How does a binder grip a surface made largely of charged and polar side chains, which water already serves well? The site considered here mixes arginine, lysine, threonine and asparagine across helices and loops, and any group buried there must be repaid for the water it loses. The target is a transcriptional regulator of the Spx/MgsR family from Gammaproteobacteria, and the binder is a nanobody. All structures and outcomes below are computer predictions, based on how a model rates the interface, and none has been measured.

The target sequence is: MTITLYGINNCDTVKKAMKWLDNAGIEYTFHDYKKAGLSESLFDEFASNIALDVLINKRSTTYRNLSDDVKAQFSLSTITPEVLAQPTLLKRPIMHMNGNYKVGFKAADYQEYFDNA

The starting nanobody is: QVKLEESGGGLVQAGGSLRLSCAASGSTLSTYIIGWFRQAPGKEREFVADIDWSSGSTYYADSVKGRFTIYRDNYKNTVYLQMNSLKPEDTAVYYCNAYDDNSQEEYWGQGTQVTVSS

Structure prediction before any mutation:
Amino acid sequence: MTITLYGINNCDTVKKAMKWLDNAGIEYTFHDYKKAGLSESLFDEFASNIALDVLINKRSTTYRNLSDDVKAQFSLSTITPEVLAQPTLLKRPIMHMNGNYKVGFKAADYQEYFDNA
Amino acid sequence: QVKLEESGGGLVQAGGSLRLSCAASGSTLSTYIIGWFRQAPGKEREFVADIDWSSGSTYYADSVKGRFTIYRDNYKNTVYLQMNSLKPEDTAVYYCNAYDDNSQEEYWGQGTQVTVSS
Repeated sequence: MTITLYGINNCDTVKKAMKWLDNAGIEYTFHDYKKAGLSESLFDEFASNIALDVLINKRSTTYRNLSDDVKAQFSLSTITPEVLAQPTLLKRPIMHMNGNYKVGFKAADYQEYFDNA
Repeated sequence: QVKLEESGGGLVQAGGSLRLSCAASGSTLSTYIIGWFRQAPGKEREFVADIDWSSGSTYYADSVKGRFTIYRDNYKNTVYLQMNSLKPEDTAVYYCNAYDDNSQEEYWGQGTQVTVSS
């Protein structure tokens, strides 16, 4: 079972997810996509497995500062260059678990997933 | 974790005014976007207005532009919604909402009732 957690290290919610996994004794790799970078191929993998409305954080200040045209024509083609330039557009954390993806962190949701795994 | 306490709701006649308050406590607000949603009976909760705490930038739903004004008081850690020219269709439970842009966590108040009679 291969688990990768994606996010930004100084985000409190990402830290909570890592602590939960550590306390549960679950092995994982952490990928900080601000520090290590967000490649186009990684974003394409996210977008292939996660609905764009789930993946992109429209509540973020980064999103609110995008041009009106990008926001009005919200699509994979218009948002991709923006995400690659500013990875803070992504919701975080993203957890990959054997081809499945979970966006965000709630302890109950993680508990439910690993109880059924 | 931020706690939100709403106040200022009530009964008012159409054309009247109310001011809602949302006092935030338990966290520094510099990365927060704070504002209001409302939910009328049998309808989905809808966005009303919010303010970016650090920049002061505001956003309004089209249905309230020109009638509602959102602003903040840095000393009181409070967001205000001034509602003027109220209409019966503004009747709803108004919920304060705080979104932390850093953690991506969202918090809700308990709601305050606004009733506009004709």

Residues are numbered sequentially along each chain, without an antibody numbering scheme. At the outset, the binder's CDR2 meets target R64, while its CDR3 reaches from target N57, R59, S60 and T61 across to L90, K91, R92, T13 and K16. Each variant is made from the working design, the best so far, and compared with it.

What happens when D50E and Y59T in CDR2 are combined with Y99H in CDR3? Binder D50 forms a salt bridge with target R64, and Y59 lies against the same arginine. Binder Y99 hydrogen-bonds to target N57 and rests on R59.

The variant ranks far worse and is set aside. The model finds no reliable placement for it, so there are no new contacts to read. Shrinking both tyrosines may remove support from two target arginines, but the three replacements cannot be judged separately.

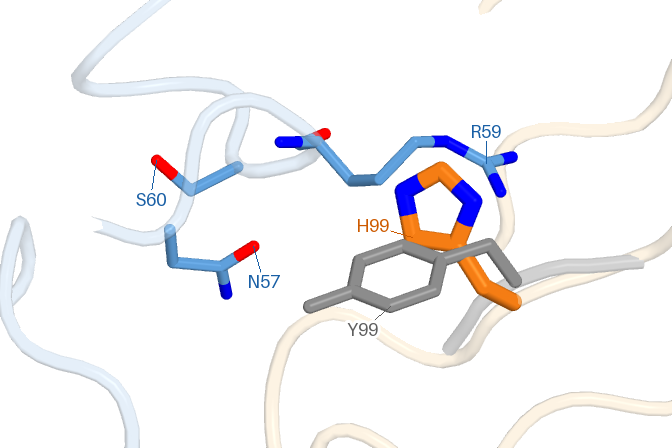
Y99H near target N57, R59 and S60, with the variant laid onto the earlier design's pose, the old side chain in gray, the new one in orange and target residues in blue. Dashes in these pictures mark polar contacts in a single prediction; a bond that most other predictions lack is treated as absent in the text.

How does the binder respond to E106S alone? This CDR3 glutamate makes a salt bridge with target R59.

The variant is expected to be a stronger binder and becomes the working design. S106 hardly reaches the arginine, but binder F37 now packs against it and binder D50 gains a salt bridge to it. Target R59 seems to have found other partners, which may more than repay the lost pairing.

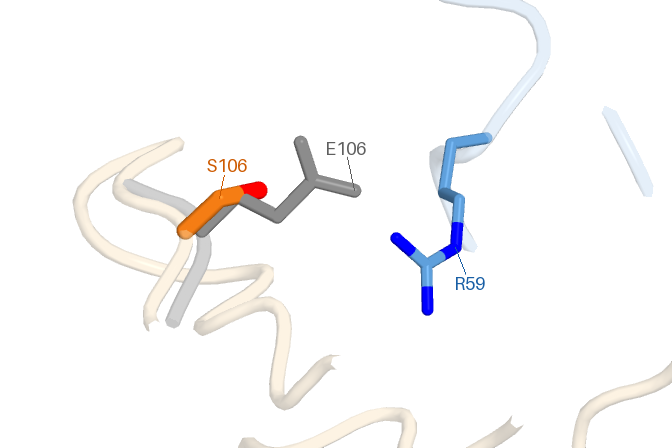
E106S beside target R59.

What follows from I34L, N97L and Y99G together? I34, in CDR1, has no lasting contact with the target. In CDR3, N97 hydrogen-bonds to target R59, and Y99 touches both N57 and R59.

This set is predicted to be severely damaging, and it is dropped. No dependable pose emerges. Leucine has no side-chain hydrogen bond to offer and glycine has no side chain, so target R59 plausibly loses two supports at once.

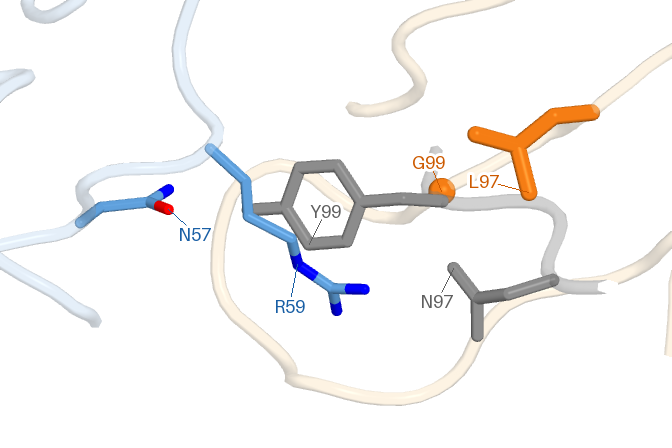
Y99G and N97L with target N57 and R59.

How do D52L, Y99K and N102D fare? In the working design, D52 of CDR2 hydrogen-bonds to target T61. Binder Y99 still spans target N57 and R59, and the backbone of binder N102 bonds to target R92.

Much weaker binding is predicted, so the working design stays. The complex is too uncertain to inspect. A lysine beside target R59 would bring like charges together, though either of the other replacements could contribute.

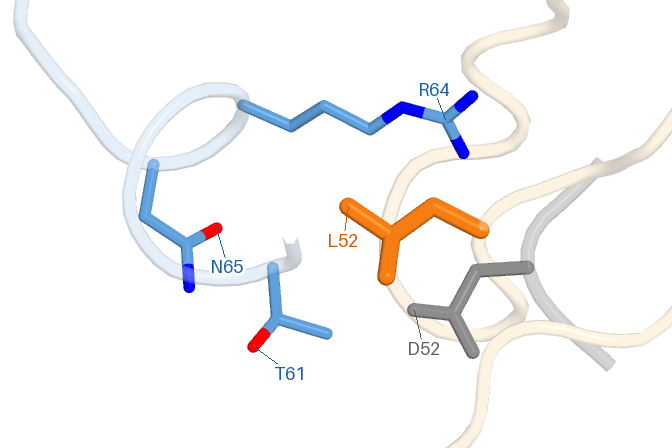
D52L near target T61, R64 and N65.

What does I34M do by itself? The binder's isoleucine here keeps no regular contact with the target.

The replacement is predicted to be tolerated, ranking about the same, and is not carried forward. Methionine makes no lasting contact either. The position probably serves the nanobody's own core, where another hydrophobic side chain can fit.

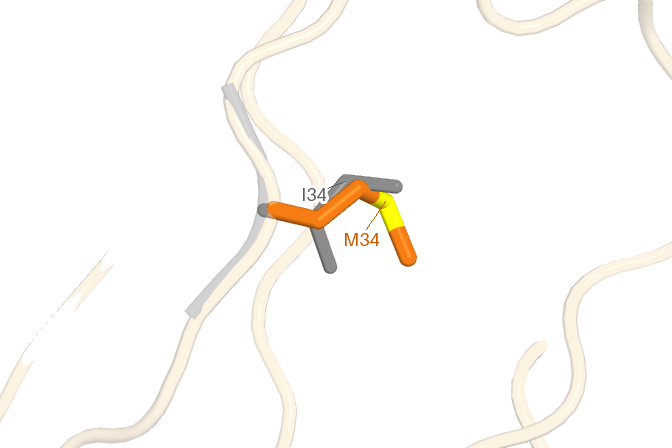
I34M, with no target residue close enough to be drawn.

What is the effect of D50K with D52S in CDR2? Binder D50 now pairs with both R59 and R64 of the target, while D52 hydrogen-bonds to target T61.

The pair ranks far worse and is discarded. Although the model cannot settle on a pose, charge offers a likely explanation: two acids disappear, and a lysine takes a position shared by two arginines. The serine's own effect remains unknown.

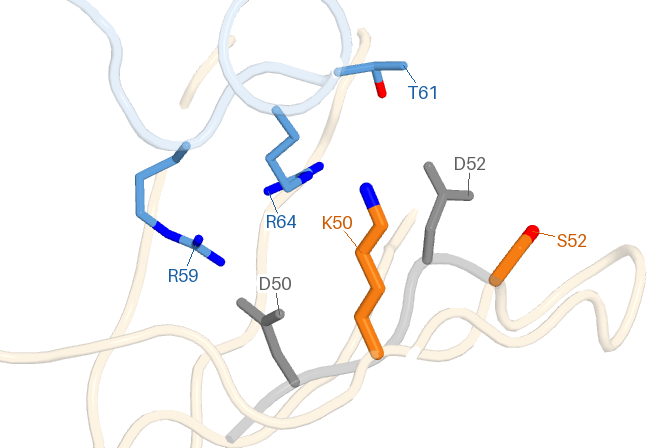
D50K and D52S with target R59, T61 and R64.

What about D52V with Y59E? Binder D52 supplies the hydrogen bond to target T61, and binder Y59 lies against target R64.

This variant is predicted to bind more tightly, and both replacements enter the working design. V52 packs against target T61 and R64, while E59 keeps contact with R64 and adds a salt bridge. Binder I33 also comes to rest on T61. Threonine's methyl group and arginine's hydrocarbon stem both offer nonpolar surface, so the gain could come from covering them, from the new charge pair, or from both.

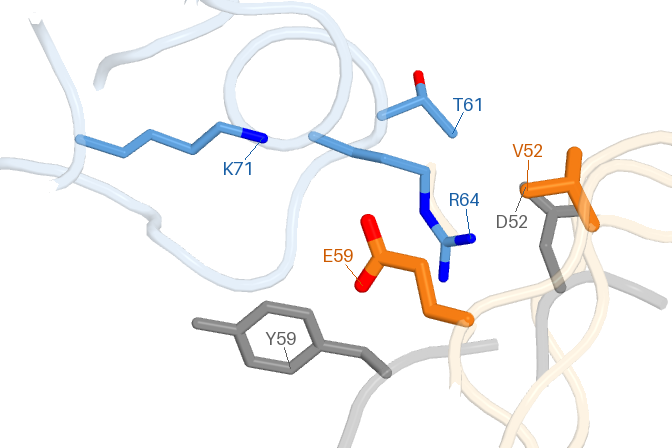
Y59E and D52V near target T61, R64 and K71.

What does I33A change? This CDR1 isoleucine sits against target T61.

It is expected to give a far weaker binder and is not kept. No trustworthy pose remains. Because the replacement stands alone, it shows that the prediction depends on this position. Alanine is probably too short to cover T61 or to brace the neighboring binder loops.

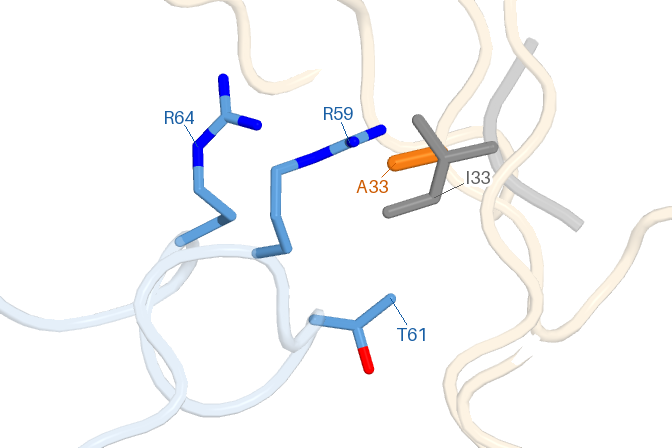
I33A with target R59, T61 and R64.

How does S103T affect CDR3? Binder S103 hydrogen-bonds through its backbone to target T13.

The variant ranks worse, leaving the working design as it is. T103 preserves the backbone bond and adds packing against target D12, so the contacts do not explain the decline. Branching close to the backbone may suit this loop poorly.

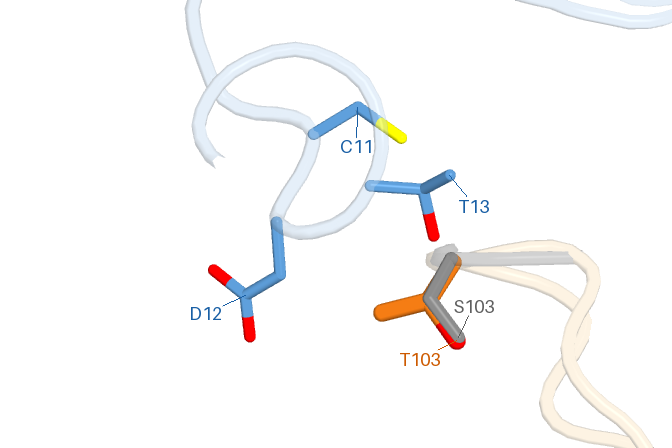
S103T beside target C11, D12 and T13.

What comes of N102W with S103N? Both binder residues engage the target through their backbones, N102 with R92 and S103 with T13.

The combination is predicted to be advantageous and is carried forward. Both backbone bonds survive. W102 packs against target I8 and N10 and hydrogen-bonds to the backbone of N10, while N103 lies against target D12 and bonds to its backbone. Each new side chain offers contact surface along with a hydrogen-bonding group, which probably suits the exposed main chain here. The credit belongs to the pair.

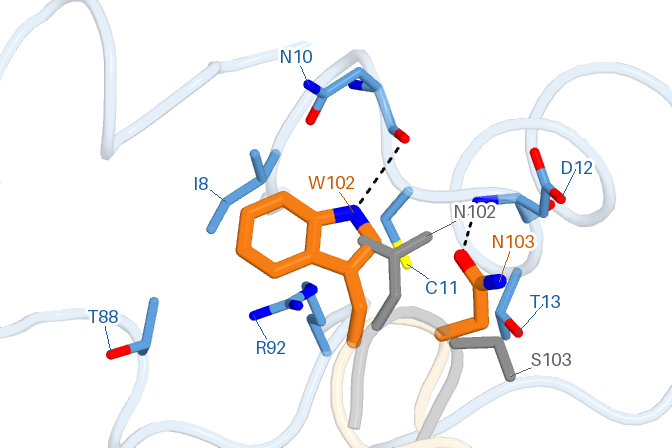
N102W and S103N among target I8, N10, C11, D12, T13, T88 and R92.

What happens with W102D and Q104D? Binder W102 covers target I8 and N10 and bonds to N10 and R92. Binder Q104 hydrogen-bonds to the backbones of target L90 and R92 and packs along K91 and R92.

The variant is predicted to bind much more weakly and is left behind. D102 retains only the backbone bond to target R92. D104 packs against target K91, forms a salt bridge with it and hydrogen-bonds to N57, and binder D101 gains a backbone bond to R92. These additions apparently cannot replace the tryptophan's packing and the glutamine's hold on the target backbone.

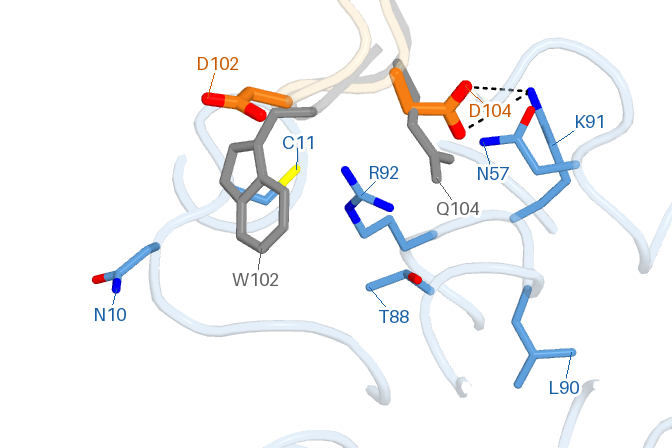
Q104D and W102D with target N10, C11, N57, T88, L90, K91 and R92.

How do E59W, N97E and Y99E behave together? Binder E59 packs and pairs with target R64. Binder N97 hydrogen-bonds to target R59, and Y99 rests on that arginine while bonding to N57.

A weaker binder is expected, and the variant is not adopted. W59 packs against target Y63 and R64, and binder I33 also reaches R64. Both new glutamates form salt bridges with target R59, and E99 still packs against it, but the bond to N57 is gone. Crowding acids around one arginine may be costly, as may giving up the charge pair between binder position 59 and target R64.

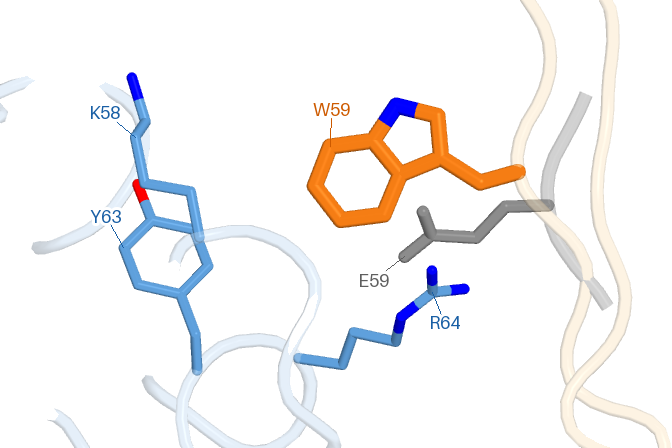
E59W near target K58, Y63 and R64.

What do W102Y, N103L and E105H do to CDR3? Binder W102 contacts target I8, N10 and R92, and N103 contacts D12 and T13. Binder E105 hydrogen-bonds to target T13 and makes a salt bridge with K16.

The prediction is one of heavy damage, so none is retained. The binder can no longer be placed with confidence. A different ring, a lost amide and a lost acid plausibly disturb this whole edge of the interface, with no way to apportion the effect.

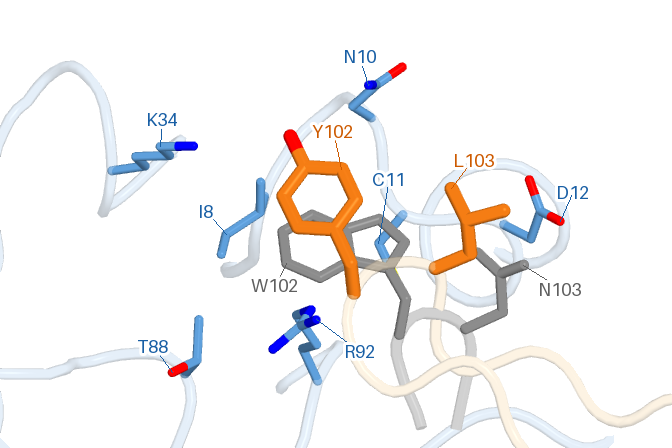
W102Y and N103L near target I8, N10, C11, D12, K34, T88 and R92.

What results from E59Q with Y99F? Binder E59 has both packing and a salt bridge with target R64, and binder Y99 has its hydrogen bond to target N57 and its contact with R59.

The variant ranks far worse and is passed over. Q59 still lies against target R64 and F99 against target R59, but both polar links vanish. Similar shape is apparently insufficient, although the loss may stem from the missing charge, the missing hydroxyl, or both.

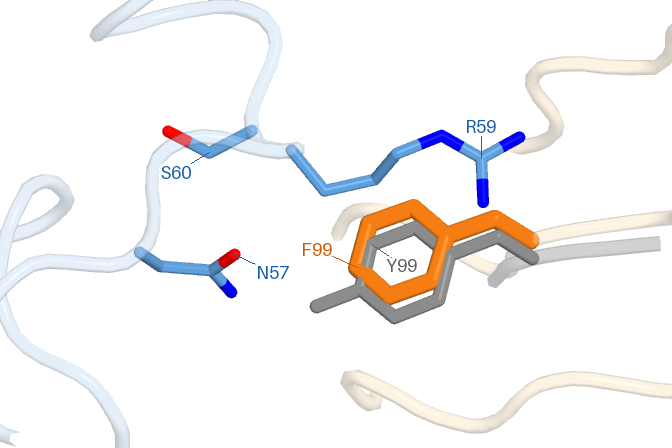
Y99F with target N57, R59 and S60.

How do T58R, E59L and S106E turn out? In CDR2, T58 only grazes target R64, whereas E59 packs against it and forms a salt bridge. In CDR3, S106 scarcely meets target R59.

Tighter binding is predicted, and all three join the working design. R58 also just brushes target R64, and L59 packs against it without a salt bridge. E106 regains its pairing with target R59, while binder F37 loses its contact there. The contacts do not single out a cause. Since removing E106 helped earlier, its value may depend on its surroundings, or the other replacements may outweigh it. The acid at binder position 59 is dispensable here, which casts some suspicion on Y99F in the preceding variant.

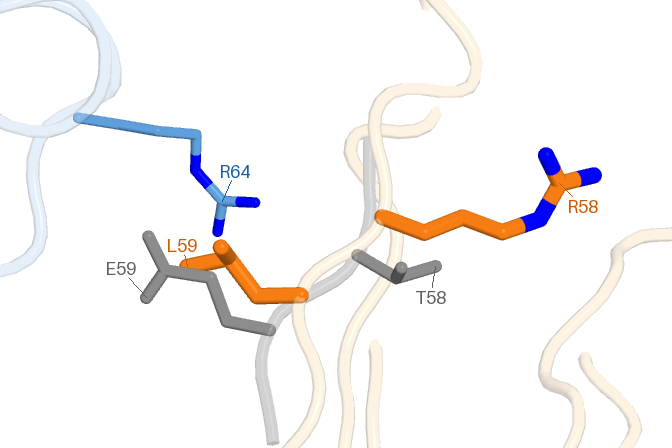
E59L and T58R beside target R64.

What is the consequence of N103K with E105D? Binder N103 lies against target D12, bonds to its backbone and makes a backbone bond to T13. Binder E105 links to target T13 and K16.

The pair is expected to be a much weaker binder and is not taken up. K103 packs against target D12 and forms a salt bridge with it, but both earlier hydrogen bonds are lost. D105 keeps the bond to target T13 and loses K16, probably because it is shorter. Even with an added salt bridge between binder D50 and target R59, the new charge pairs seem a poor exchange.

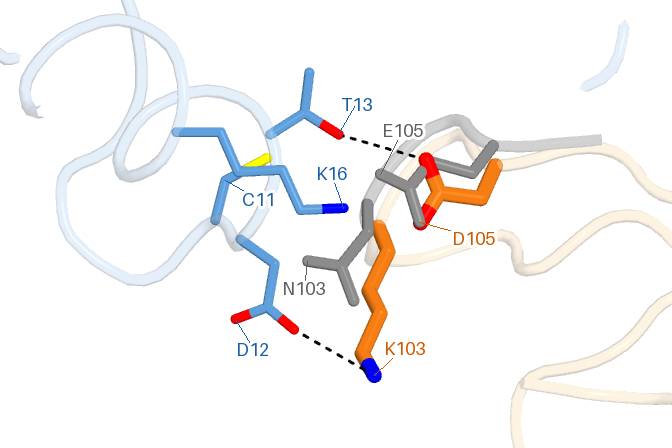
N103K and E105D with target C11, D12, T13 and K16.

The best design overall is therefore the one formed by adding T58R, E59L and S106E. It differs from the start by D52V, T58R, Y59L, N102W and S103N, ranks far better, and has a confidently predicted interface.

Its sequence is: QVKLEESGGGLVQAGGSLRLSCAASGSTLSTYIIGWFRQAPGKEREFVADIVWSSGSRLYADSVKGRFTIYRDNYKNTVYLQMNSLKPEDTAVYYCNAYDDWNQEEYWGQGTQVTVSS

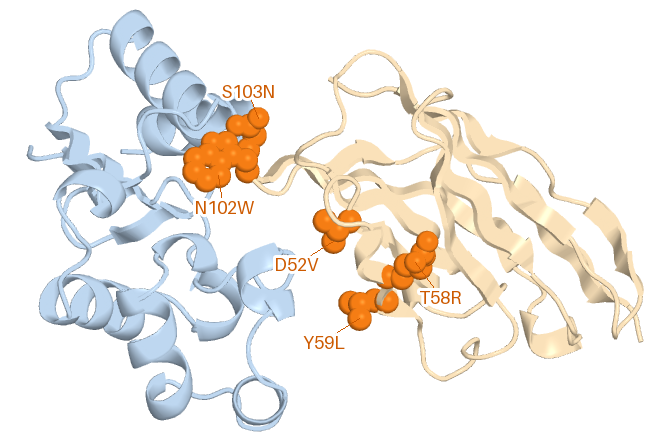
The whole final complex, with the target in pale blue, the binder in pale orange and the side chains that differ from the start as orange spheres.

Around target T61 and R64, the predictions favor nonpolar cover beside an acid: binder I33, V52 and L59 supply the packing, and D50 pairs with R64. Binder D101, never varied, packs against target S60 and T61 and hydrogen-bonds to T61. At target N57 and R59, they favor the amide of binder N97 and the ring and hydroxyl of Y99. Every variant that replaced Y99 ranked worse, though always with other replacements. Binder position 106 can work with either serine or glutamate, depending on the design.

Along the rest of CDR3, the predictions favor a large aromatic at 102 against target I8, N10 and C11, and amides at 103 and 104 that bond to the target backbone at D12, L90 and R92. They also favor an acid at 105 long enough to reach target K16. They disfavor shrinking binder I33 or putting threonine at 103 and, on the evidence of combined replacements, placing lysine at 50 or 99. Above all, they argue against trading packing and backbone hydrogen bonds for extra salt bridges merely because the target is charged.